Reading a minibinder's interface with a Paenibacillus sigma factor

The starting design is an 89-residue minibinder that rests its second and third helices against a mostly helical surface of an RNA polymerase sigma factor from Paenibacillus. None of the binders here has been made or assayed, so every structure and every effect on binding is a computed prediction.

Target sequence, possibly one domain of the protein: MKEVKIQELLTRMLQEEDSAFEELYRETREDVYRMVACLIPNRQDAVEVANEVYVQLWRSYRDYDHTRPFRFWLHGIVIRVSNQHRRSLWRSFRRYDVLKRAMSTAPAQDEPISRLETKDELLEHVMKLSSKLRTVVVLRCYHDYSLEETASLLQVPVGTVKSRYHAAIMKLRQEWNHISDEKVESTHDYRATHS

Starting design: MILDFFLRFFPPRQARRIQRSLDRSLAQIAAGEVPSDKQIRAMARVFMAFVRDQYRLENGPPTPEVERDLDRLERAVHRLFRAARRRRR

Predicted starting complex, target first:
């Protein structure tokens, strides 16, 4: 995602050029899908959430503050839409008969994360973290945001980011010590061939 | 409505997901600031880019016949977006 080209497209959108929004979609869709896939484990939901990001982008692009990078602003939308989706999902879940819920509490695994799923074995363990811890790891480690930037995106105090990051690293370290070596992680591809 | 069109090209679960995405776009037009004609076209183009991406993932590159069908769908989506705006008056 190239900021110079993005700023050009945003200018063309403000001028109401018909193709500019579609071009912006094409320039940003891989980044958006990748981030949503890290935040929303269910592939079906992730595709819907990613599309909703563009609906919200359309509503709010005139509010974008040009003194900040567009990628940072766009990731704020991704986080807000992802959180709204999770809240809506839990509301529907709570309304359903509690007896039927007692049948199974396992997460739905009907489809793998889209072709945006990485081969990074660490990402698999990151996806097992709670939503709050996972989000901090994704922003800090995969997008290289500072503690302050992460706190701004999540709208929590920096101290909360620090404690969540520390807790996430501690959990990931326990998994890492069990596996013991990066080479063991790379041989997981051979495990798929042995099944 | 347009779900029958999606069912021709996508498995039922995916067709329903695409339909929900269309419904969200229609709801945005019905509830937000009144979009101009240019904004309606821009929204329709992005929705159709999403549909074409989903088609390619499921079926590979479209044939010329499928492209003509997708063009018809785009015109239908554009009409729906205009109609959703019209109901707000």
């Amino acid at each position: 995602m190239k900021e110079v080209k993005i700023q050009e497209l945003l200018t063309r959108m403000l001028q109401e050029e018909d193709s500019a929004f579609e071009e912006l979609y094409r320039e940003t869709r891989e980044d958006v899908y990748r981030m949503v896939a890290c935040l929303i484990p269910n592939r079906q939901d992730a595709v819907e959430v990613a599309n909703e990001v563009y609906v919200q982008l359309w509503r709010s692009y005139r509010d974008y503050d040009h003194t900040r990078p567009f990628r940072f602003w766009l990731h704020g939308i991704v986080i807000r839409v992802s959180n709204q989706h999770r809240r809506s999902l839990w509301r529907s879940f709570r309304r359903y008969d509690v007896l039927k819920r007692a049948m199974s509490t396992a997460p739905a695994q009907d489809e793998p994360i889209s072709r945006l799923e990485t081969k990074d074995e660490l990402l698999e363990h990151v996806m097992k973290l709670s939503s709050k811890l996972r989000t901090v790891v994704v922003l800090r480690c995969y997008h290289d945001y500072s503690l302050e930037e992460t706190a701004s995106l999540l709208q929590v105090p920096v101290g909360t980011v620090k404690s969540r990051y520390h807790a996430a690293i501690m959990k990931l370290r326990q998994e890492w010590n069990h596996i013991s070596d990066e080479k063991v992680e790379s041989t997981h591809d051979y495990r798929a061939t042995h099944s | 409505m347009i779900l029958d069109f999606f069912l021709r090209f996508f498995p039922p679960r995916q067709a329903r997901r695409i339909q929900r995405s269309l419904d969200r776009s229609l709801a945005q037009i019905a509830a937000g600031e009144v979009p101009s004609d240019k904004q309606i076209r821009a929204m329709a183009r992005v929705f159709m880019a999403f549909v074409r991406d989903q088609y390619r993932l499921e079926n590979g590159p479209p044939t010329p016949e499928v492209e003509r069908d997708l063009d018809r769908l785009e015109r239908a989506v554009h009409r729906l977006f205009r109609a959703a705006r019209r109901r707000r008056r």

On the binder's second helix, R20 and R24 form salt bridges with the target's E48 and E52, while Q28 lies against the target's V55 and R59. The binder's third helix sets A42, M43, V46 and A49 along an aromatic patch made of the target's F21, Y25 and W58. On either side of this stretch, the binder's R41 pairs with the target's D18, and the binder's D53 with the target's R29.

1. The binder's A49, on the third helix, touches the target's E22 and Y25. What does A49Y do? The modelled interface deteriorates sharply, and the starting design stays. The variant has no reliable placement on the target, so its contacts cannot be read. Alanine offers only a methyl group, and a plausible inference is that the helix lies too close here to admit an aromatic ring.

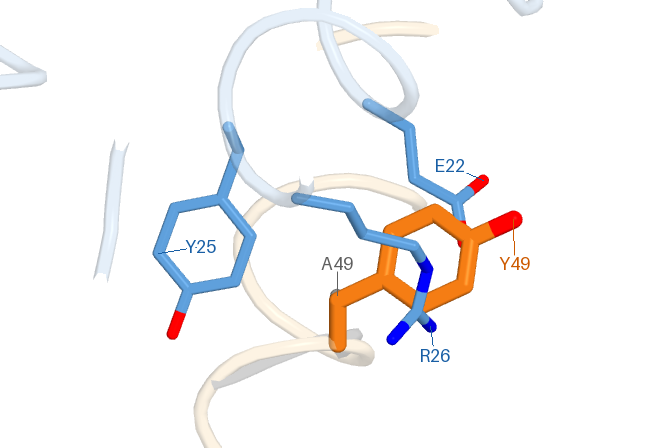
A49Y, laid onto the earlier design's pose near the target's E22, Y25 and R26, with the old side chain gray, the new one orange and target residues blue. Dashes in these pictures mark polar contacts in a single prediction; the discussion ignores those that don't recur across predictions.

2. The binder's A42, two turns earlier, sits against the target's F21 and W58. How does A42V fare? This variant is predicted to bind far more weakly and is set aside. No trustworthy bound arrangement emerges. Valine branches right beside the backbone, which may put bulk where the target's rings leave little room, and it also suits a helix less well than alanine.

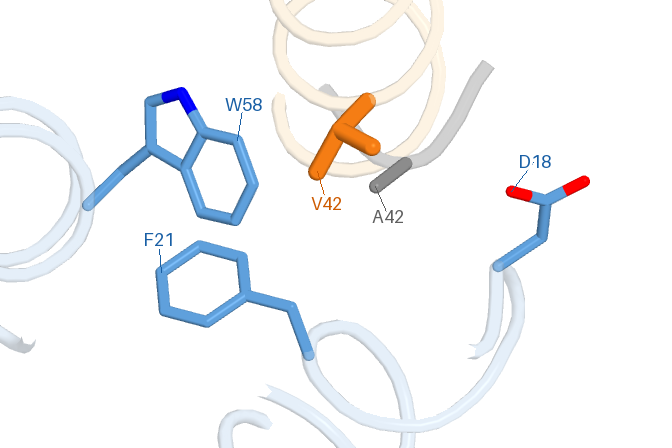
A42V beside the target's D18, F21 and W58.

3. What if that same alanine, against the target's F21 and W58, is changed by A42Q? The modelled interface improves, and this becomes the best design so far. Q42 packs against the target's E16, D18 and F21 and hydrogen-bonds to the backbone of its E17. Elsewhere, the binder's I29 and P35 now meet the target's W58, and the backbone of the binder's A31 bonds to the target's R59. Glutamine is slim near its base and polar at its tip, so it can probably slip past the ring and reach the target's loop.

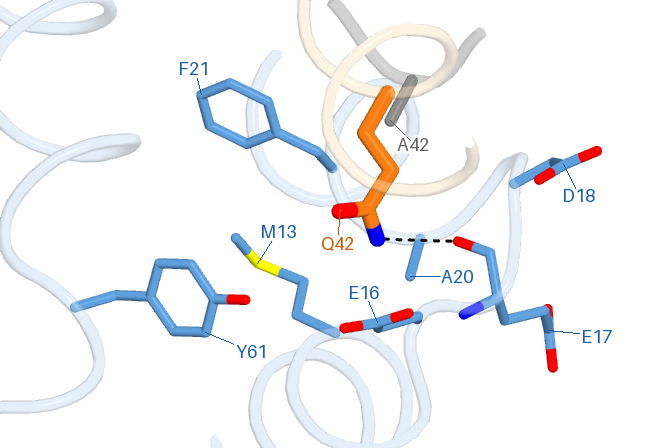
A42Q among the target's E16, E17, D18, F21 and neighboring residues.

4. With Q42 in place, the binder's V46 lies on the target's F21, E22 and Y25. What follows from V46Q? The design is predicted to bind much more weakly, so valine stays. The model finds no convincing way to dock the variant. Valine gives the aromatic rings a compact, nonpolar partner, whereas glutamine probably brings an amide into a place where it cannot replace the hydrogen bonds it makes with water.

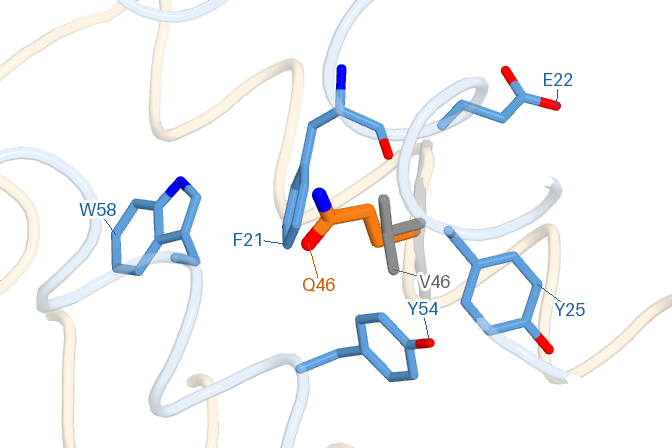
V46Q, laid onto the earlier design's pose, with the target's F21, E22, Y25, Y54 and W58.

5. In the best design so far, the binder's M43 touches the target's V55 and W58. What is the effect of M43R? The modelled interface deteriorates severely, and the mutation is dropped. Where the variant would sit is uncertain. Arginine can stack on tryptophan, but here it would probably have to bury a charge against nonpolar surface, with the target's positive R59 nearby.

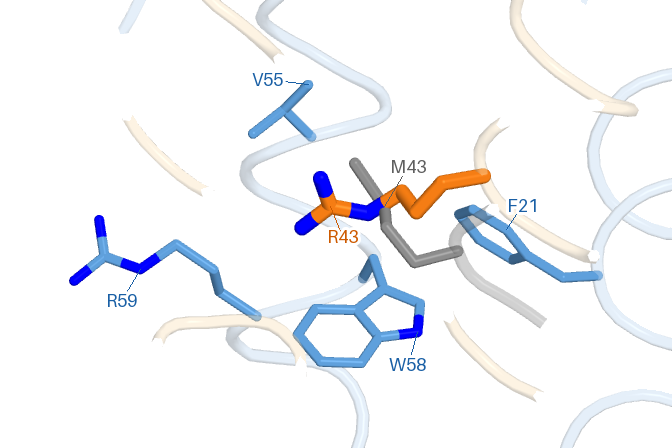
M43R near the target's F21, V55, W58 and R59.

6. The binder's R24, on the second helix, now forms a salt bridge with the target's E48 and touches its E52. How does R24S compare? Predicted binding is about the same, and arginine is retained. S24 hydrogen-bonds to the target's E52, while the binder's R20 gains packing against the target's E48. These contacts may make up for the lost bridge, or the bridge may be worth little in competition with water.

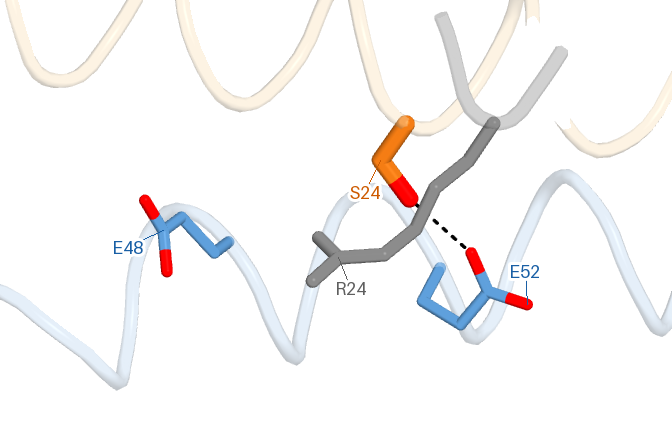
R24S with the target's E48 and E52.

7. The binder's R45, on the third helix, lies against the target's D18 and E22 and forms a salt bridge with the latter. What happens with R45H? The variant is predicted to bind more weakly and is not kept. H45 only grazes the two acids. The binder's A49 gains contact with the target's E22, but its Q42 no longer packs against the target's E16. Histidine is shorter than arginine and mostly neutral, so this acidic patch seems to need reach and positive charge.

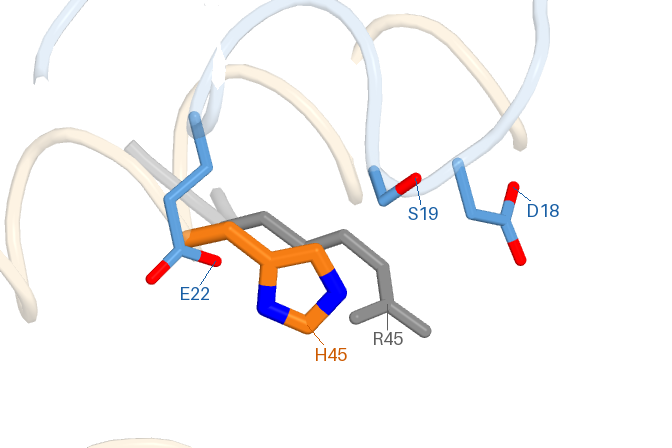
R45H with the target's D18, S19 and E22.

8. In the best design so far, the binder's A49 rests on the target's Y25. What comes of A49I? The modelled interface deteriorates greatly, so alanine remains. No dependable complex is predicted. With both an aromatic and a branched aliphatic residue faring badly here, the likeliest shared cause is size, since either could hold the helix away from the target.

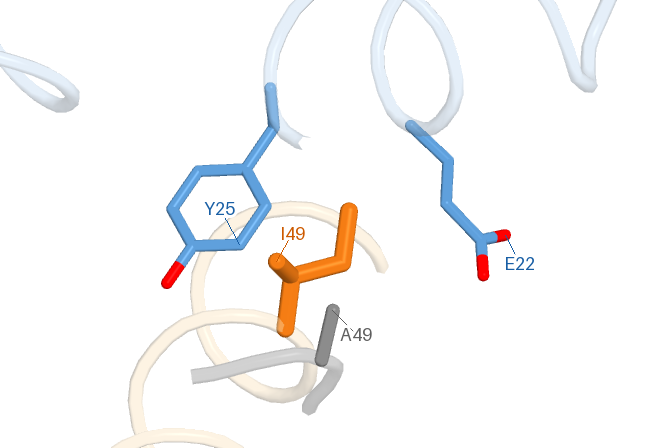
A49I next to the target's E22 and Y25.

9. The binder's M43 still lies against the target's V55 and W58. How does M43L turn out? The variant is predicted to bind more tightly and becomes the best design so far, carrying both Q42 and L43. Leucine touches the same target residues, so the contacts alone do not explain the gain. It stays nonpolar, unlike arginine, and has fewer rotatable bonds than methionine, so it may fill the site at a smaller cost in freedom of motion.

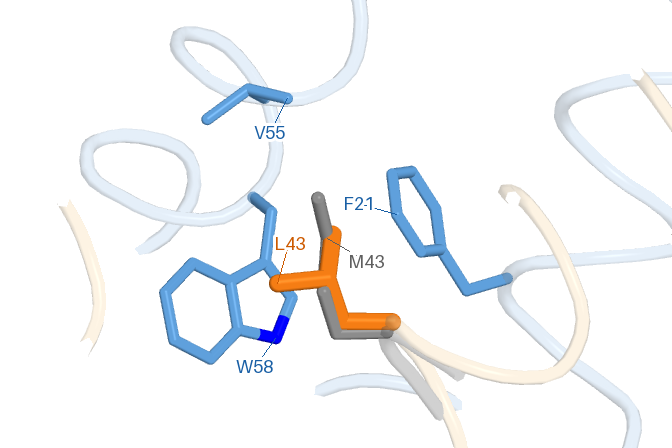
M43L against the target's F21, V55 and W58.

10. The binder's D4, on the first helix, has no lasting contact with the target. What does D4E change? The modelled interface is essentially unchanged, and the mutation is not adopted. E4 makes no lasting contact either. That fits a swap that keeps the charge and lies away from the binding surface.

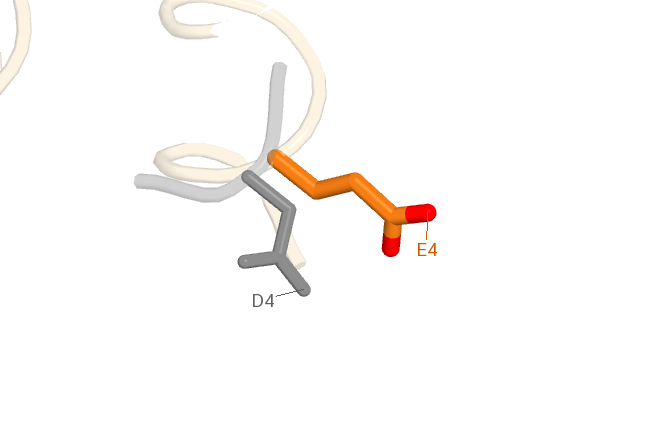
D4E, with no target residue close enough to be drawn.

11. The binder's R20 packs against the target's E48 and forms a salt bridge with it. What is the result of R20P? The modelled interface deteriorates, and R20 stays. Proline hardly reaches the target's E48. The binder's S21 gains a hydrogen bond to the target's N51, but its I29 loses contact with the target's W58. Proline both removes the charge and lacks the backbone NH that a helix needs, and this variant cannot separate the two effects.

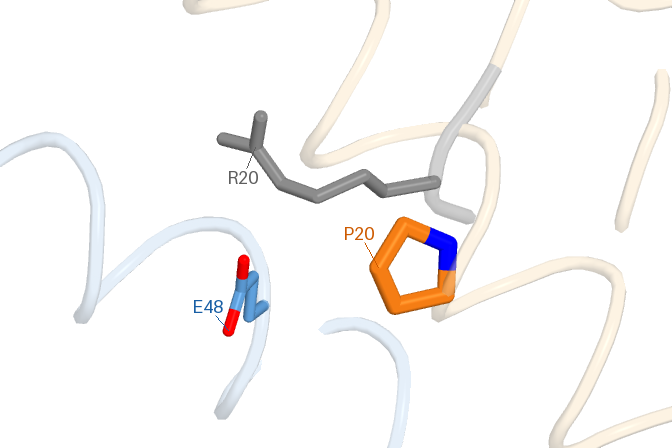
R20P beside the target's E48.

12. The binder's Q28 touches the target's V55 and R59 and hydrogen-bonds to that arginine. Where does Q28L lead? Predicted binding barely moves, so glutamine is retained. Leucine keeps the packing without the hydrogen bond. The binder's S21 gains a bond to the target's N51, and its R24 meets the target's V55 but also nears the like-charged R59. Meanwhile the binder's I29 and P35 leave the target's W58, and Q39 loses its backbone bond to that residue. The gains and losses may roughly cancel.

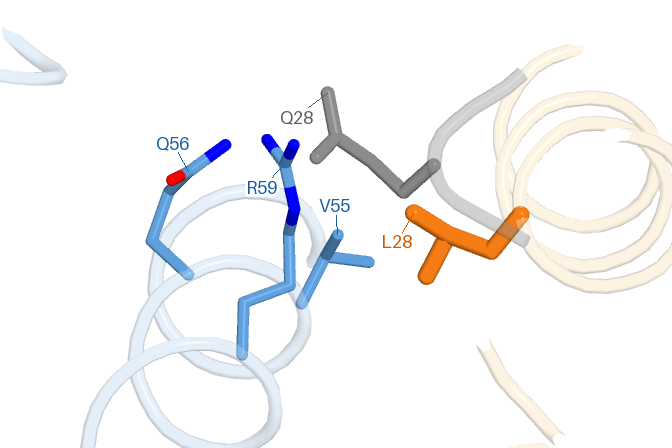
Q28L with the target's V55, Q56 and R59.

13. The binder's Q39, early in the third helix, packs against the target's W58 and makes a backbone hydrogen bond with it. How does Q39Y perform? It is predicted to bind far more weakly and is discarded. Y39 keeps those interactions, adds packing against the target's Y61 and R62, and hydrogen-bonds to R62 and the backbone of W58. However, the binder's P35 loses the target's W58, and its R17 stops packing against the target's E48. The ring may shift the binder's seating, though the contacts do not account for so large a drop. A side chain with more contacts need not make a better interface.

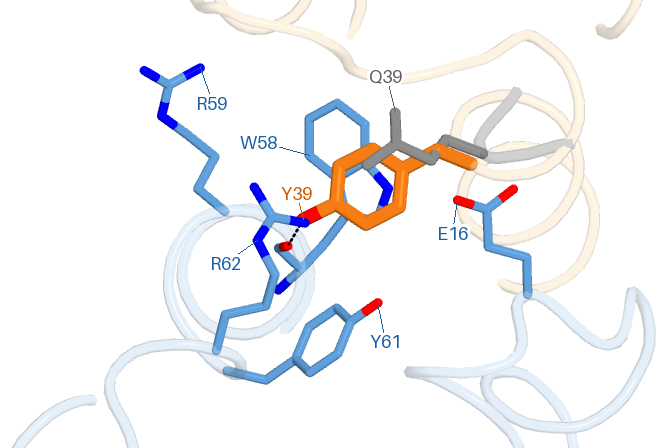
Q39Y among the target's E16, W58, R59, Y61 and R62.

14. The binder's S21, on the second helix, touches the target's N51. What difference does S21I make? The modelled interface holds about level, and serine stays. I21 touches the target's E48 as well as N51, and the binder's D53 gains a salt bridge with the target's R26. There seems to be room for a larger side chain, but these polar neighbors probably offer little reward for nonpolar bulk.

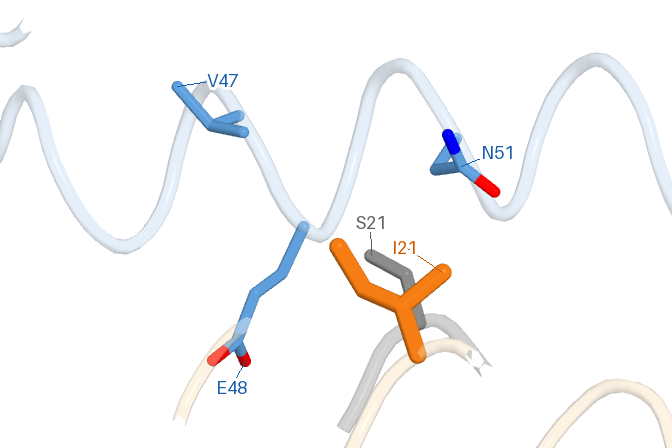
S21I near the target's V47, E48 and N51.

15. The binder's Q42 lies against the target's E16, D18 and F21 and bonds to the backbone of its E17. What does Q42F bring? The modelled interface deteriorates drastically, so glutamine is kept. The variant cannot be placed with confidence. Phenylalanine has no group able to make that hydrogen bond, and its ring is wide and rigid. Taken with valine, it suggests a narrow site that admits alanine or a flexible polar chain but not nonpolar bulk.

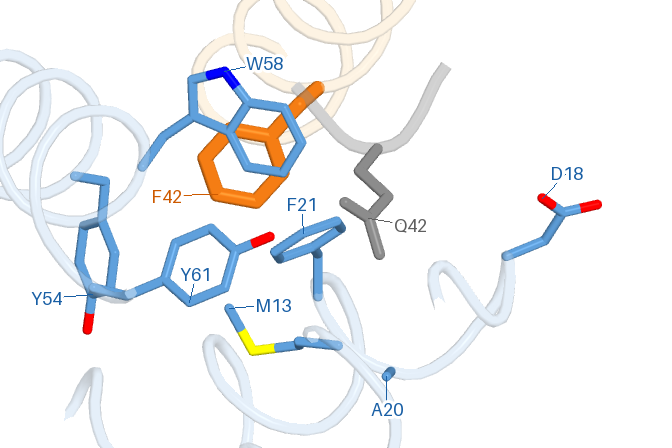
Q42F surrounded by the target's M13, D18, F21, Y54, W58 and Y61.

16. The binder's S21 is still in contact with the target's N51. What happens with S21A? The variant is predicted to bind about as tightly and is not carried forward. A21 still touches the target's N51 and makes a backbone hydrogen bond with it. Since serine, isoleucine and alanine perform alike, the serine hydroxyl appears to contribute little.

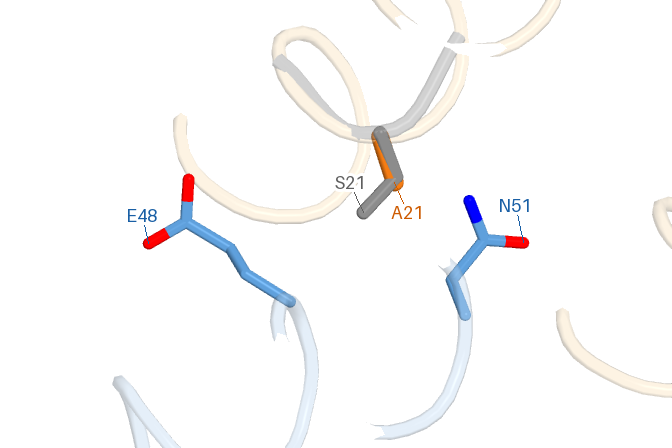
S21A with the target's E48 and N51.

The best design overall carries A42Q and M43L. It is predicted to bind far more tightly than the starting design, and its interface is modelled with confidence.

Final design: MILDFFLRFFPPRQARRIQRSLDRSLAQIAAGEVPSDKQIRQLARVFMAFVRDQYRLENGPPTPEVERDLDRLERAVHRLFRAARRRRR

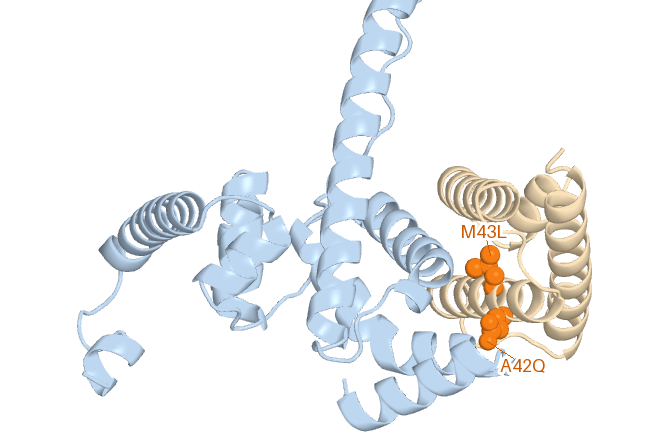
The whole final complex, with the target pale blue, the binder pale orange and the side chains that differ from the start as orange spheres.

The predictions favor a binder whose third helix fits closely along the target's F21, Y25, V55 and W58. Binder position 42 does best with glutamine, which reaches the backbone of the target's E16 to D18 loop. Position 43 favors leucine against the target's V55 and W58, position 46 a compact nonpolar residue such as valine, and position 49 a small one such as alanine. Glutamine at 39 is much preferred to tyrosine.

Around this core, the predictions favor arginines at binder positions 45 and 20, facing the target's E22 and E48. Positions 4, 21, 24 and 28 tolerate the mutations tried without benefiting from them. The binder's R41, F50 and D53 also contact the target, but their importance is untested. The changes to avoid are bulk at 39 or 49, valine or an aromatic ring at 42, a positive charge at 43, an amide at 46, a shorter and mostly neutral residue at 45, and proline within the second helix.